# Substitutions in a minibinder against a helix-turn-helix protein

The target is a helix-turn-helix domain-containing protein from Gammaproteobacteria.

Target sequence: MDSLNNIDFKKLTSQQKSIQMKVRLLALAHFKDGYSRTQIAKFLKVSRTNVNKWVQTFLQEGLEGLQEKPRTSRPAKHDNSTLG

Starting binder sequence: SEKELAEKVLEILKKEKLSKKQLKRFAKIIMRFYIIKMTKDEDDKKEAKRYIKKAAKRFKNPKVLKAIELLEKMSLEELQYLFKKLSKYIKSQ

All structures and effects on binding described here are computed, not measured.

## Helix 2 and its surroundings

Candidate 1, R32N/A55S, is predicted to bind the target more tightly than the starting design. Binder Arg32, in helix 2, lies close to the like-charged target Arg37, whereas Asn32 makes no persistent contact. Position 55 in helix 3 makes none in either form, and binder Gln80 loses touch with target Met1. Relief of repulsion is the likeliest explanation, although R32N is not tested alone. This candidate becomes the template, the best design so far and the parent of those that follow.

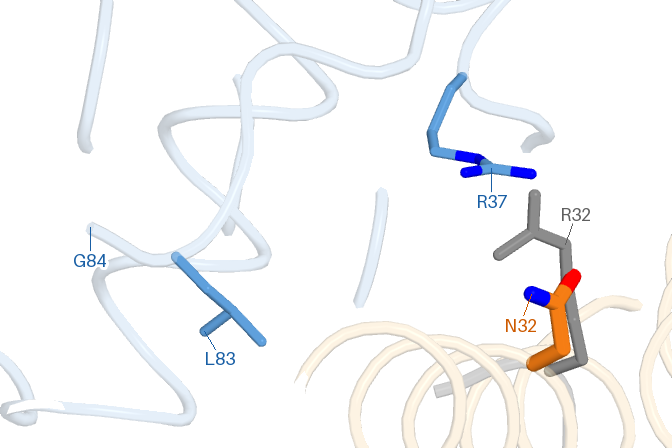
R32N near target Arg37, Leu83 and Gly84, with the old side chain in gray, the new in orange and target residues in blue. These views use one predicted model apiece and draw its polar contacts as dashes; the discussion ignores those that don't recur across predictions.

Candidate 2 modifies the binder through M31E/K40S/Q80M, and predicted affinity falls sharply, with no reliable binding mode. In the template, binder Met31 rests against target Val55 and Gln56, loop residue Lys40 hydrogen-bonds to the backbone of target Asp33 and Gly34, and Gln80 in helix 5 bonds to the backbone of target Asp2. A charge beside Val55 may be costly, and methionine cannot replace the glutamine's hydrogen bond. The template is kept.

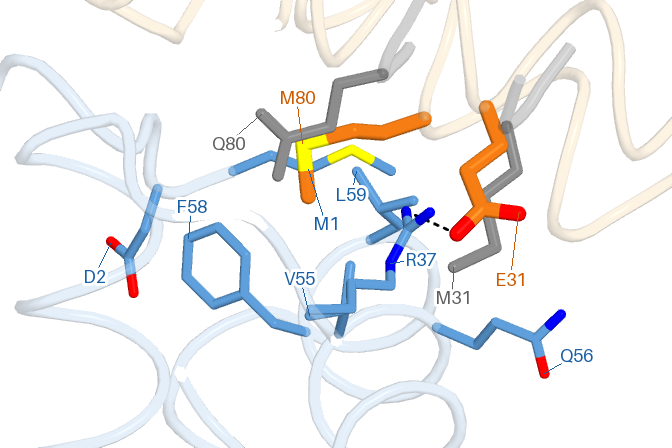
M31E and Q80M with target Asp2, Val55, Gln56 and Leu59.

With R58K/K85N in the sequence, candidate 3 is expected to have about the same affinity as the template. These positions, in helices 3 and 5, make no lasting target contact before or after substitution, which probably accounts for their tolerance. Neither change is retained.

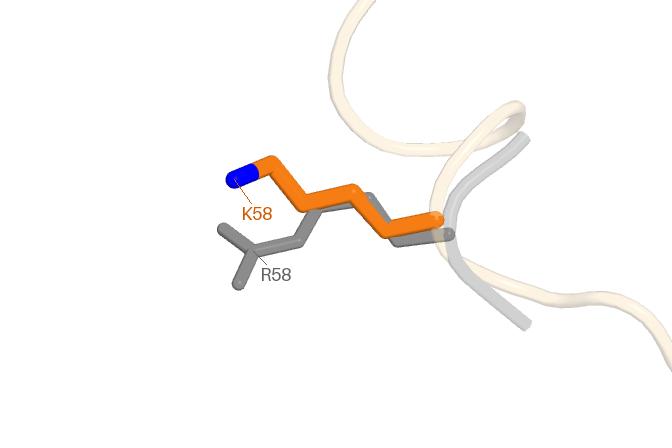
R58K, with no target residue close enough to be drawn.

## The loop and the nonpolar face of helix 2

In candidate 4, K24I/D41N probably impairs binding, according to the prediction, and is dropped. Binder position 24 in helix 2 touches target Leu83 as either lysine or isoleucine, and loop position 41 touches target Ser36 as either aspartate or asparagine. These unchanged contacts do not explain the decline.

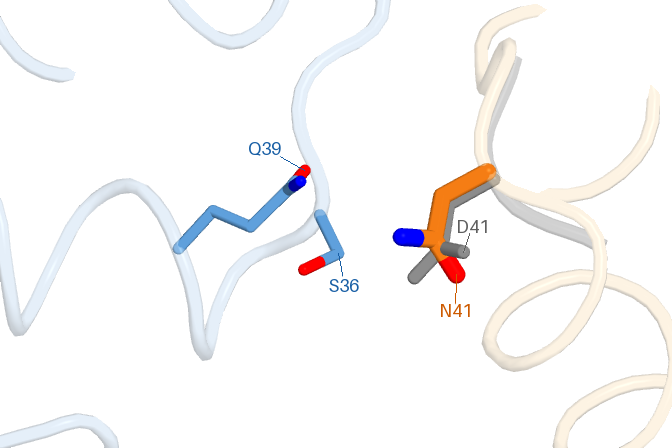
D41N beside target Ser36 and Gln39.

Candidate 5, M31V/Y34F, is predicted to bind far less tightly than the template and cannot be placed confidently on the target. Binder Tyr34 ordinarily lies against target Phe31 and Leu59, a helical turn from Met31. Phenylalanine keeps the ring but lacks the hydroxyl, while β-branched valine suits a helix less well than methionine. Either change could disturb this face, and both are discarded.

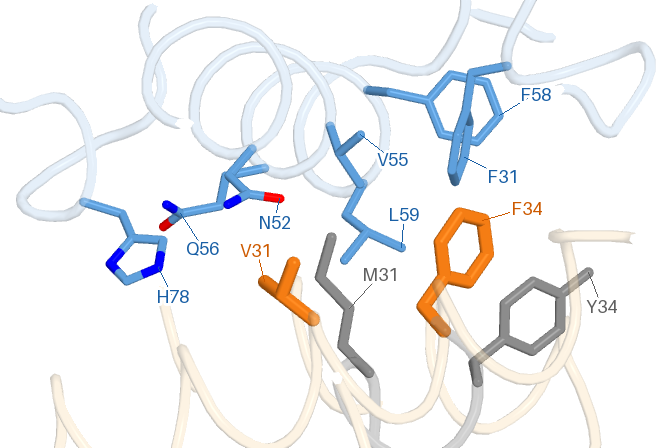
Y34F and M31V with target Phe31, Val55, Gln56 and Leu59.

Candidate 6 introduces I35N/M38K into helix 2, and computed affinity falls. Binder Ile35 sits against target Phe31 and Arg37, which Asn35 only grazes. Lys38 preserves the contacts of Met38 with target Leu4, Phe31 and Lys32, adding a hydrogen bond to the Lys32 backbone. Elsewhere, binder Gln80 regains target Met1, but binder Met31 leaves target Val55 and binder Asp44 loses its salt bridge to target Arg37. The new bond apparently cannot offset poorer nonpolar packing, and the template stands.

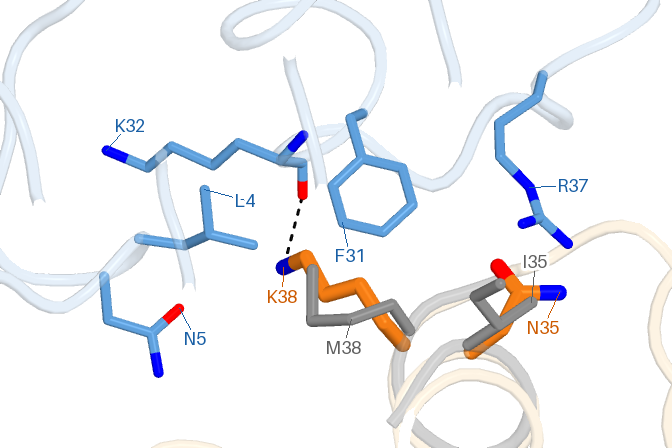
M38K and I35N with target Leu4, Phe31, Lys32 and Arg37.

Once E4A/E11K/A27L is in place, in candidate 7, predicted affinity is essentially unchanged. The helix 1 positions, 4 and 11, have no stable target contact in either form. In helix 2, Ala27 touches target Leu83 and the larger Leu27 does not, suggesting that this contact contributes little. The substitutions are not carried forward.

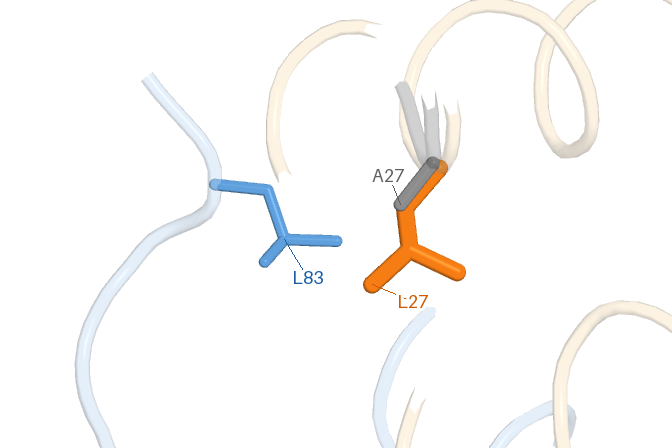
A27L next to target Leu83.

## Helix 5 and the contacts around target Ser36

In candidate 8, K24R/F83D/S87N is expected to impair binding severely, and no credible complex emerges. Binder Phe83 in helix 5 covers target Gln56, Leu59 and Gln60, while Ser87 hydrogen-bonds to Gln60. Aspartate would put a short, charged group, costly to strip of water, where the ring lay. That seems more disruptive than exchanging lysine for arginine beside target Leu83, but the effects are not separated. None is adopted.

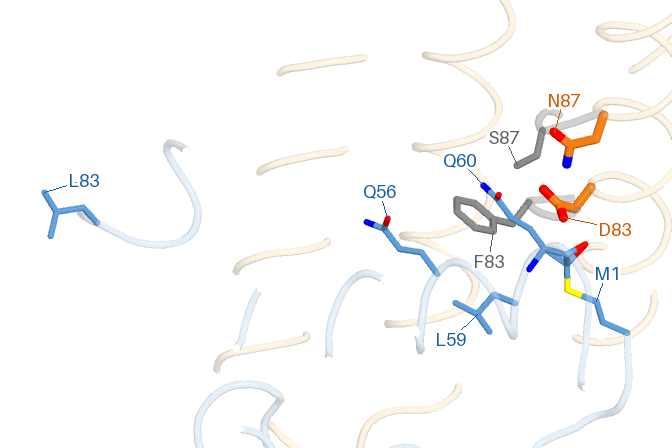
F83D and S87N with target Gln56, Leu59 and Gln60.

Candidate 9, K24R/T39N/Q80S, is modelled as binding much less tightly than the template, again without a dependable pose. Binder Thr39, in the loop, hydrogen-bonds to the backbone of target Gly34, and Gln80 reaches the Asp2 backbone and Leu59 of the target. Asparagine presents its polar groups differently from threonine, and serine is probably too short to stand in for glutamine. K24R may also contribute. The template remains.

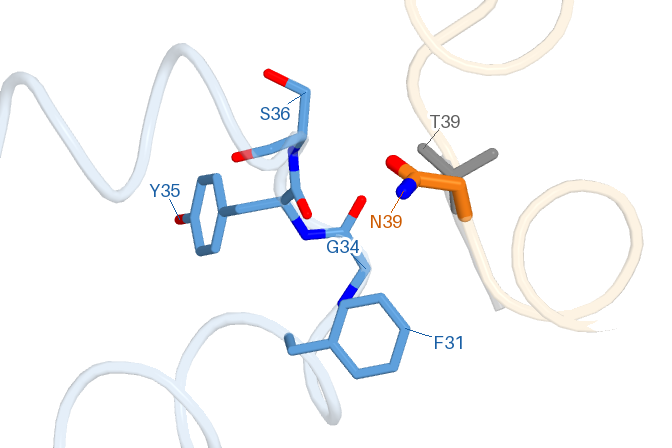
T39N near target Phe31, Gly34, Tyr35 and Ser36.

Candidate 10 alters the binder through I35Q/T39N/D44A, and predicted affinity drops steeply, leaving the binding mode undefined. Binder Asp44 in helix 3 normally touches target Ser36 and forms a salt bridge with Arg37, which alanine cannot do. Glutamine makes the contact with target Phe31 more polar, and T39N may upset the bond to the target Gly34 backbone. These neighboring contacts may be failing together, and the candidate is set aside.

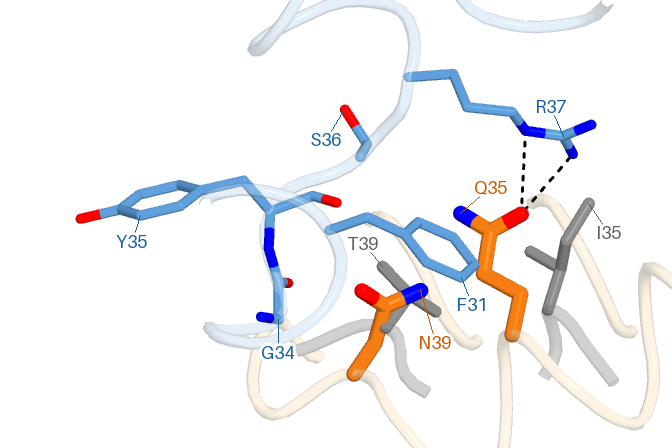
I35Q and T39N with target Phe31, Gly34, Ser36 and Arg37.

With K28W/D44A/Q80H, candidate 11 is expected to have far lower affinity, and its placement is uncertain. Binder Lys28 in helix 2 has no steady contact to lose, though tryptophan adds considerable bulk. The salt bridge to target Arg37 is again removed, and the stiffer histidine may miss the target Asp2 backbone that Gln80 reaches. D44A is shared with candidate 10, which casts suspicion on it without isolating it. The template is unchanged.

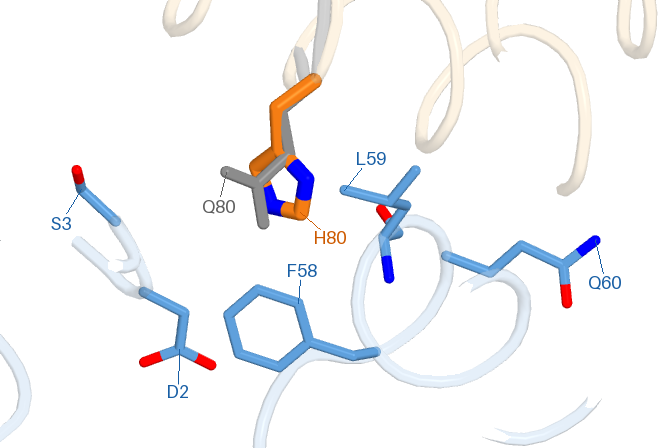
Q80H, with the variant laid onto the template's pose, near target Asp2, Ser3 and Leu59.

In candidate 12, D44K/F83I probably does serious harm to binding, as the prediction finds no trustworthy pose. Lysine would face target Arg37 with a like charge in place of a salt bridge. Isoleucine remains nonpolar, but its branched shape may not reach across target Gln56, Leu59 and Gln60 as the binder's Phe83 does. Both are rejected.

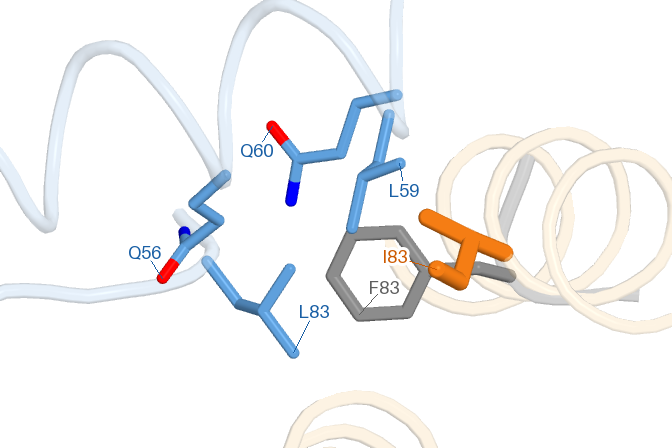
F83I, with the variant laid onto the template's pose, against target Gln56, Leu59 and Gln60.

## Around target Leu59 and Arg37

Candidate 13, K28Q/E47A/K84T, is predicted to bind about as tightly as the template. Binder Gln28 gains a hydrogen bond to target Gln56. Thr84 in helix 5 bonds to the backbone of target Leu59, which Lys84 only brushes, and binder Gln80 again touches target Met1. However, Ala47 in helix 3 gives up the salt bridge from Glu47 to target Arg48. The gains and the loss may cancel, or each may be small. The template is retained.

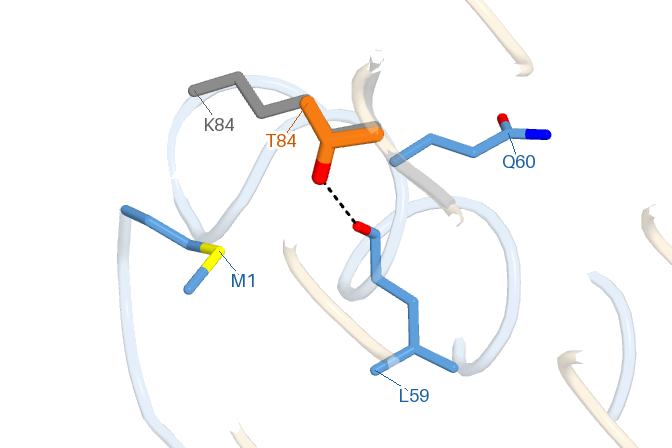
K84T with target Met1, Leu59 and Gln60.

Candidate 14 carries Y34W/I90Y, and computed affinity falls greatly, with no convincing arrangement of the two chains. Binder Ile90 in helix 5 has only marginal contact with target Leu83, whereas Tyr34 rests on target Phe31 and Leu59. The larger indole may not fit there, although Tyr90 could also disturb the binder's own packing. Neither is kept.

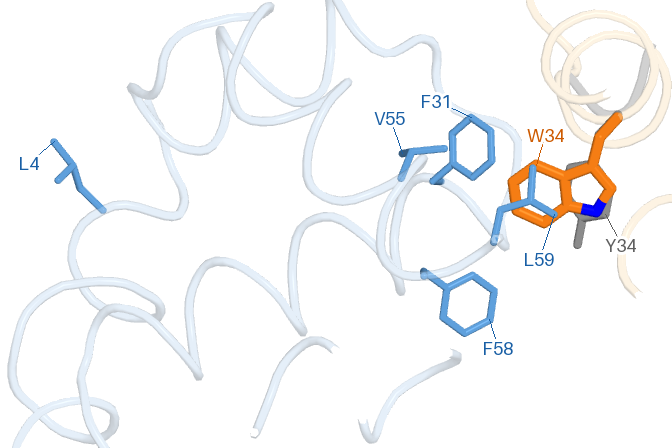
Y34W among target Leu4, Phe31, Val55 and Leu59.

Once A48T/E78A/F83M is introduced, in candidate 15, predicted affinity is higher. Binder Thr48 in helix 3 hydrogen-bonds to target Arg37, where alanine had no lasting contact. Flexible, nonpolar Met83 keeps the ring's contacts with target Leu59 and Gln60, though not Gln56, and position 78 in helix 5 remains out of contact. Hydrogen bonds from binder Thr39 to target Gly34 and binder Ser87 to target Gln60 are lost. The added partner for Arg37 is a plausible but unisolated source of the gain. This candidate becomes the template.

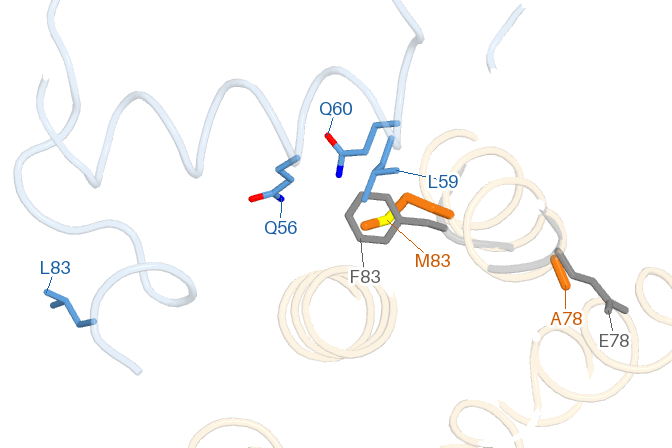
F83M and E78A, with target Gln56, Leu59 and Gln60.

In candidate 16, N32E/T39Q/D44S is predicted to impair binding. Binder Glu32 forms a salt bridge with target Arg37, which Asn32 only skims, but Ser44 forfeits the existing bridge and most of the contact with target Ser36. Position 39 stays loosely against target Gly34 and Ser36. An acid at position 32 thus appears not to make up for the loss of Asp44, and the template is kept.

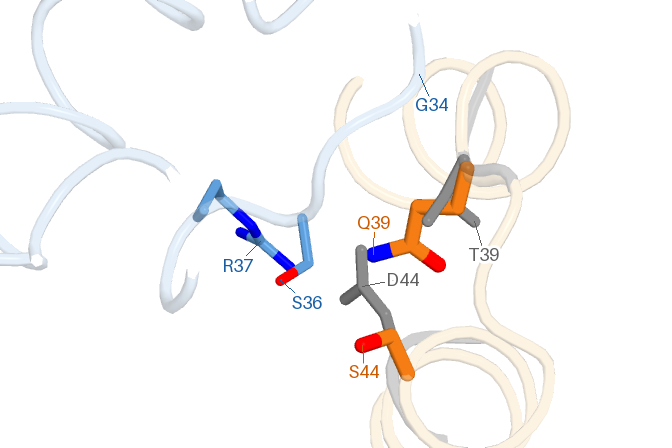
D44S and T39Q with target Gly34, Ser36 and Arg37.

## Target Gln56, Gln60 and Ser36

Candidate 17, K28R/M31S/N61D, is computed to bind more tightly than the template. Binder Lys28 scarcely reaches target Gln56, whereas Arg28 lies along it and hydrogen-bonds both to it and to the target Gly84 backbone. Ser31 surrenders the contacts of Met31 with target Asn52 and Val55, keeps Leu59, and bonds to Gln56. Loop position 61 makes no contact either way.

Nearby, binder Asn32 also bonds to Gln56, and binder Ile35 extends to Val55 and Leu59. In helix 5, Gln80 and Met83 lose target Leu59, and Ser87 no longer rests against target Gln60. A small, uncharged residue at position 31 may let helix 2 settle closer, something the earlier glutamate and valine might not allow, though the substitutions share the credit. This candidate becomes the template.

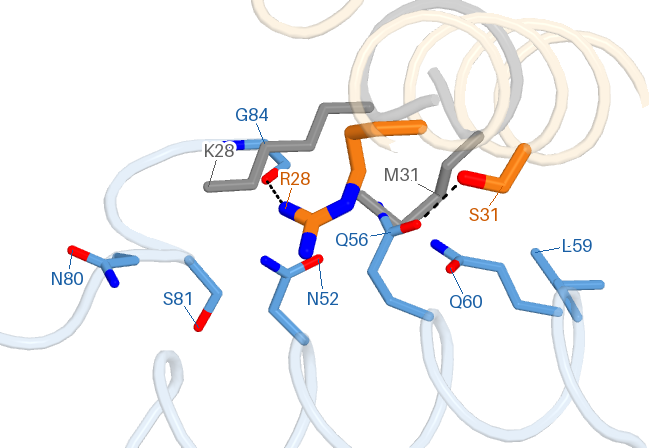
M31S and K28R with target Asn52, Gln56, Leu59 and Gly84.

Candidate 18 modifies the binder through D41S/M83N, and predicted affinity falls. Ser41 only brushes target Gly34 and Ser36, where Asp41 had fuller contact with Ser36, and Asn83 still touches target Gln60. Binder Arg28 now lies against target Gly84 but loses its bond to Gln56. Binder Gln80 leaves target Ser3, and binder Ser87 loses a bond to the target Gln60 backbone. The shorter side chains seem to loosen the wider interface, and they are not adopted.

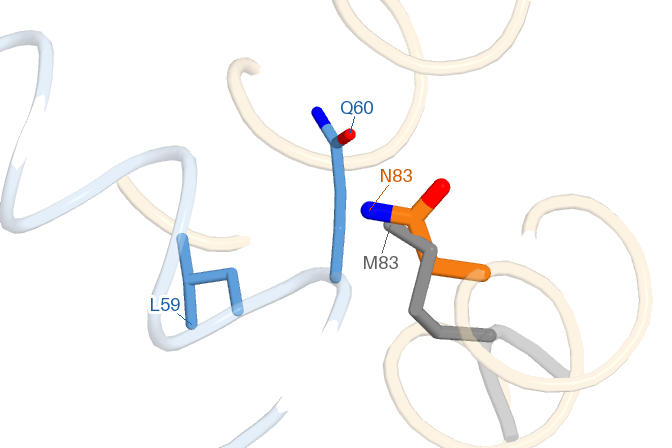
M83N beside target Leu59 and Gln60.

With D44F/M83A, candidate 19 is expected to have much lower affinity, and no reliable complex is obtained. Phenylalanine replaces the binder's salt bridge to target Arg37 with uncharged bulk, while alanine is probably too small to reach target Gln60. The template is kept.

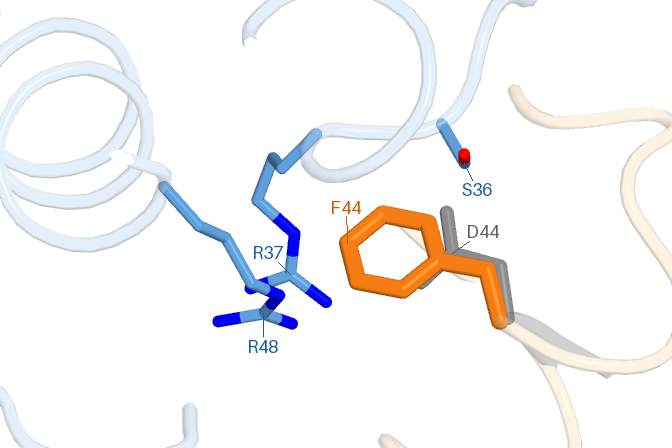
D44F, with the variant laid onto the template's pose, near target Ser36, Arg37 and Arg48.

## The interface as a whole

Candidate 17 is the best design overall. It carries K28R/M31S/N32's parent change R32N, together with A48T/A55S/N61D/E78A/F83M, has a confidently modelled interface, and is predicted to bind far better than the starting design.

Final binder sequence: SEKELAEKVLEILKKEKLSKKQLKRFARIISNFYIIKMTKDEDDKKETKRYIKKSAKRFKDPKVLKAIELLEKMSLEALQYLMKKLSKYIKSQ

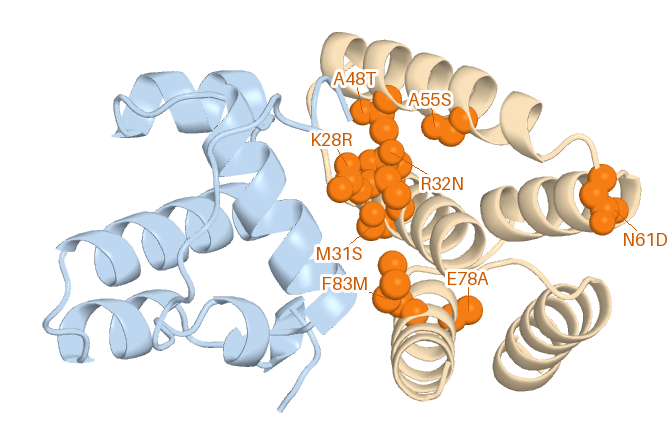
The whole final complex, with the target in pale blue, the binder in pale orange and side chains that differ from the start as orange spheres.

Because substitutions are always combined, preferences at single positions remain inferences. The predictions favor a largely nonpolar center, with binder Tyr34, Ile35 and Met38 covering target Leu4, Phe31, Val55 and Leu59. Beside it, they favor hydrogen-bonding partners for target Gln56: a long arginine at binder position 28, a small serine at 31 and a neutral asparagine at 32.

Target Arg37 appears best served by binder Asp44 and Thr48, and every candidate that replaces Asp44 fares worse. In the loop, the predictions favor keeping Lys40 against the target backbone at Asp33 and Gly34, and Asp41 against target Ser36. In helix 5, they favor Gln80 reaching the target Asp2 backbone, and a large nonpolar residue, methionine or phenylalanine, at position 83 against target Gln60. The bridge from binder Glu47 to target Arg48 may be replaceable.

The predictions argue against positive charge facing target Arg37, polar residues at binder positions 35 and 38, other aromatics at 34, and small, polar or β-branched residues at 83.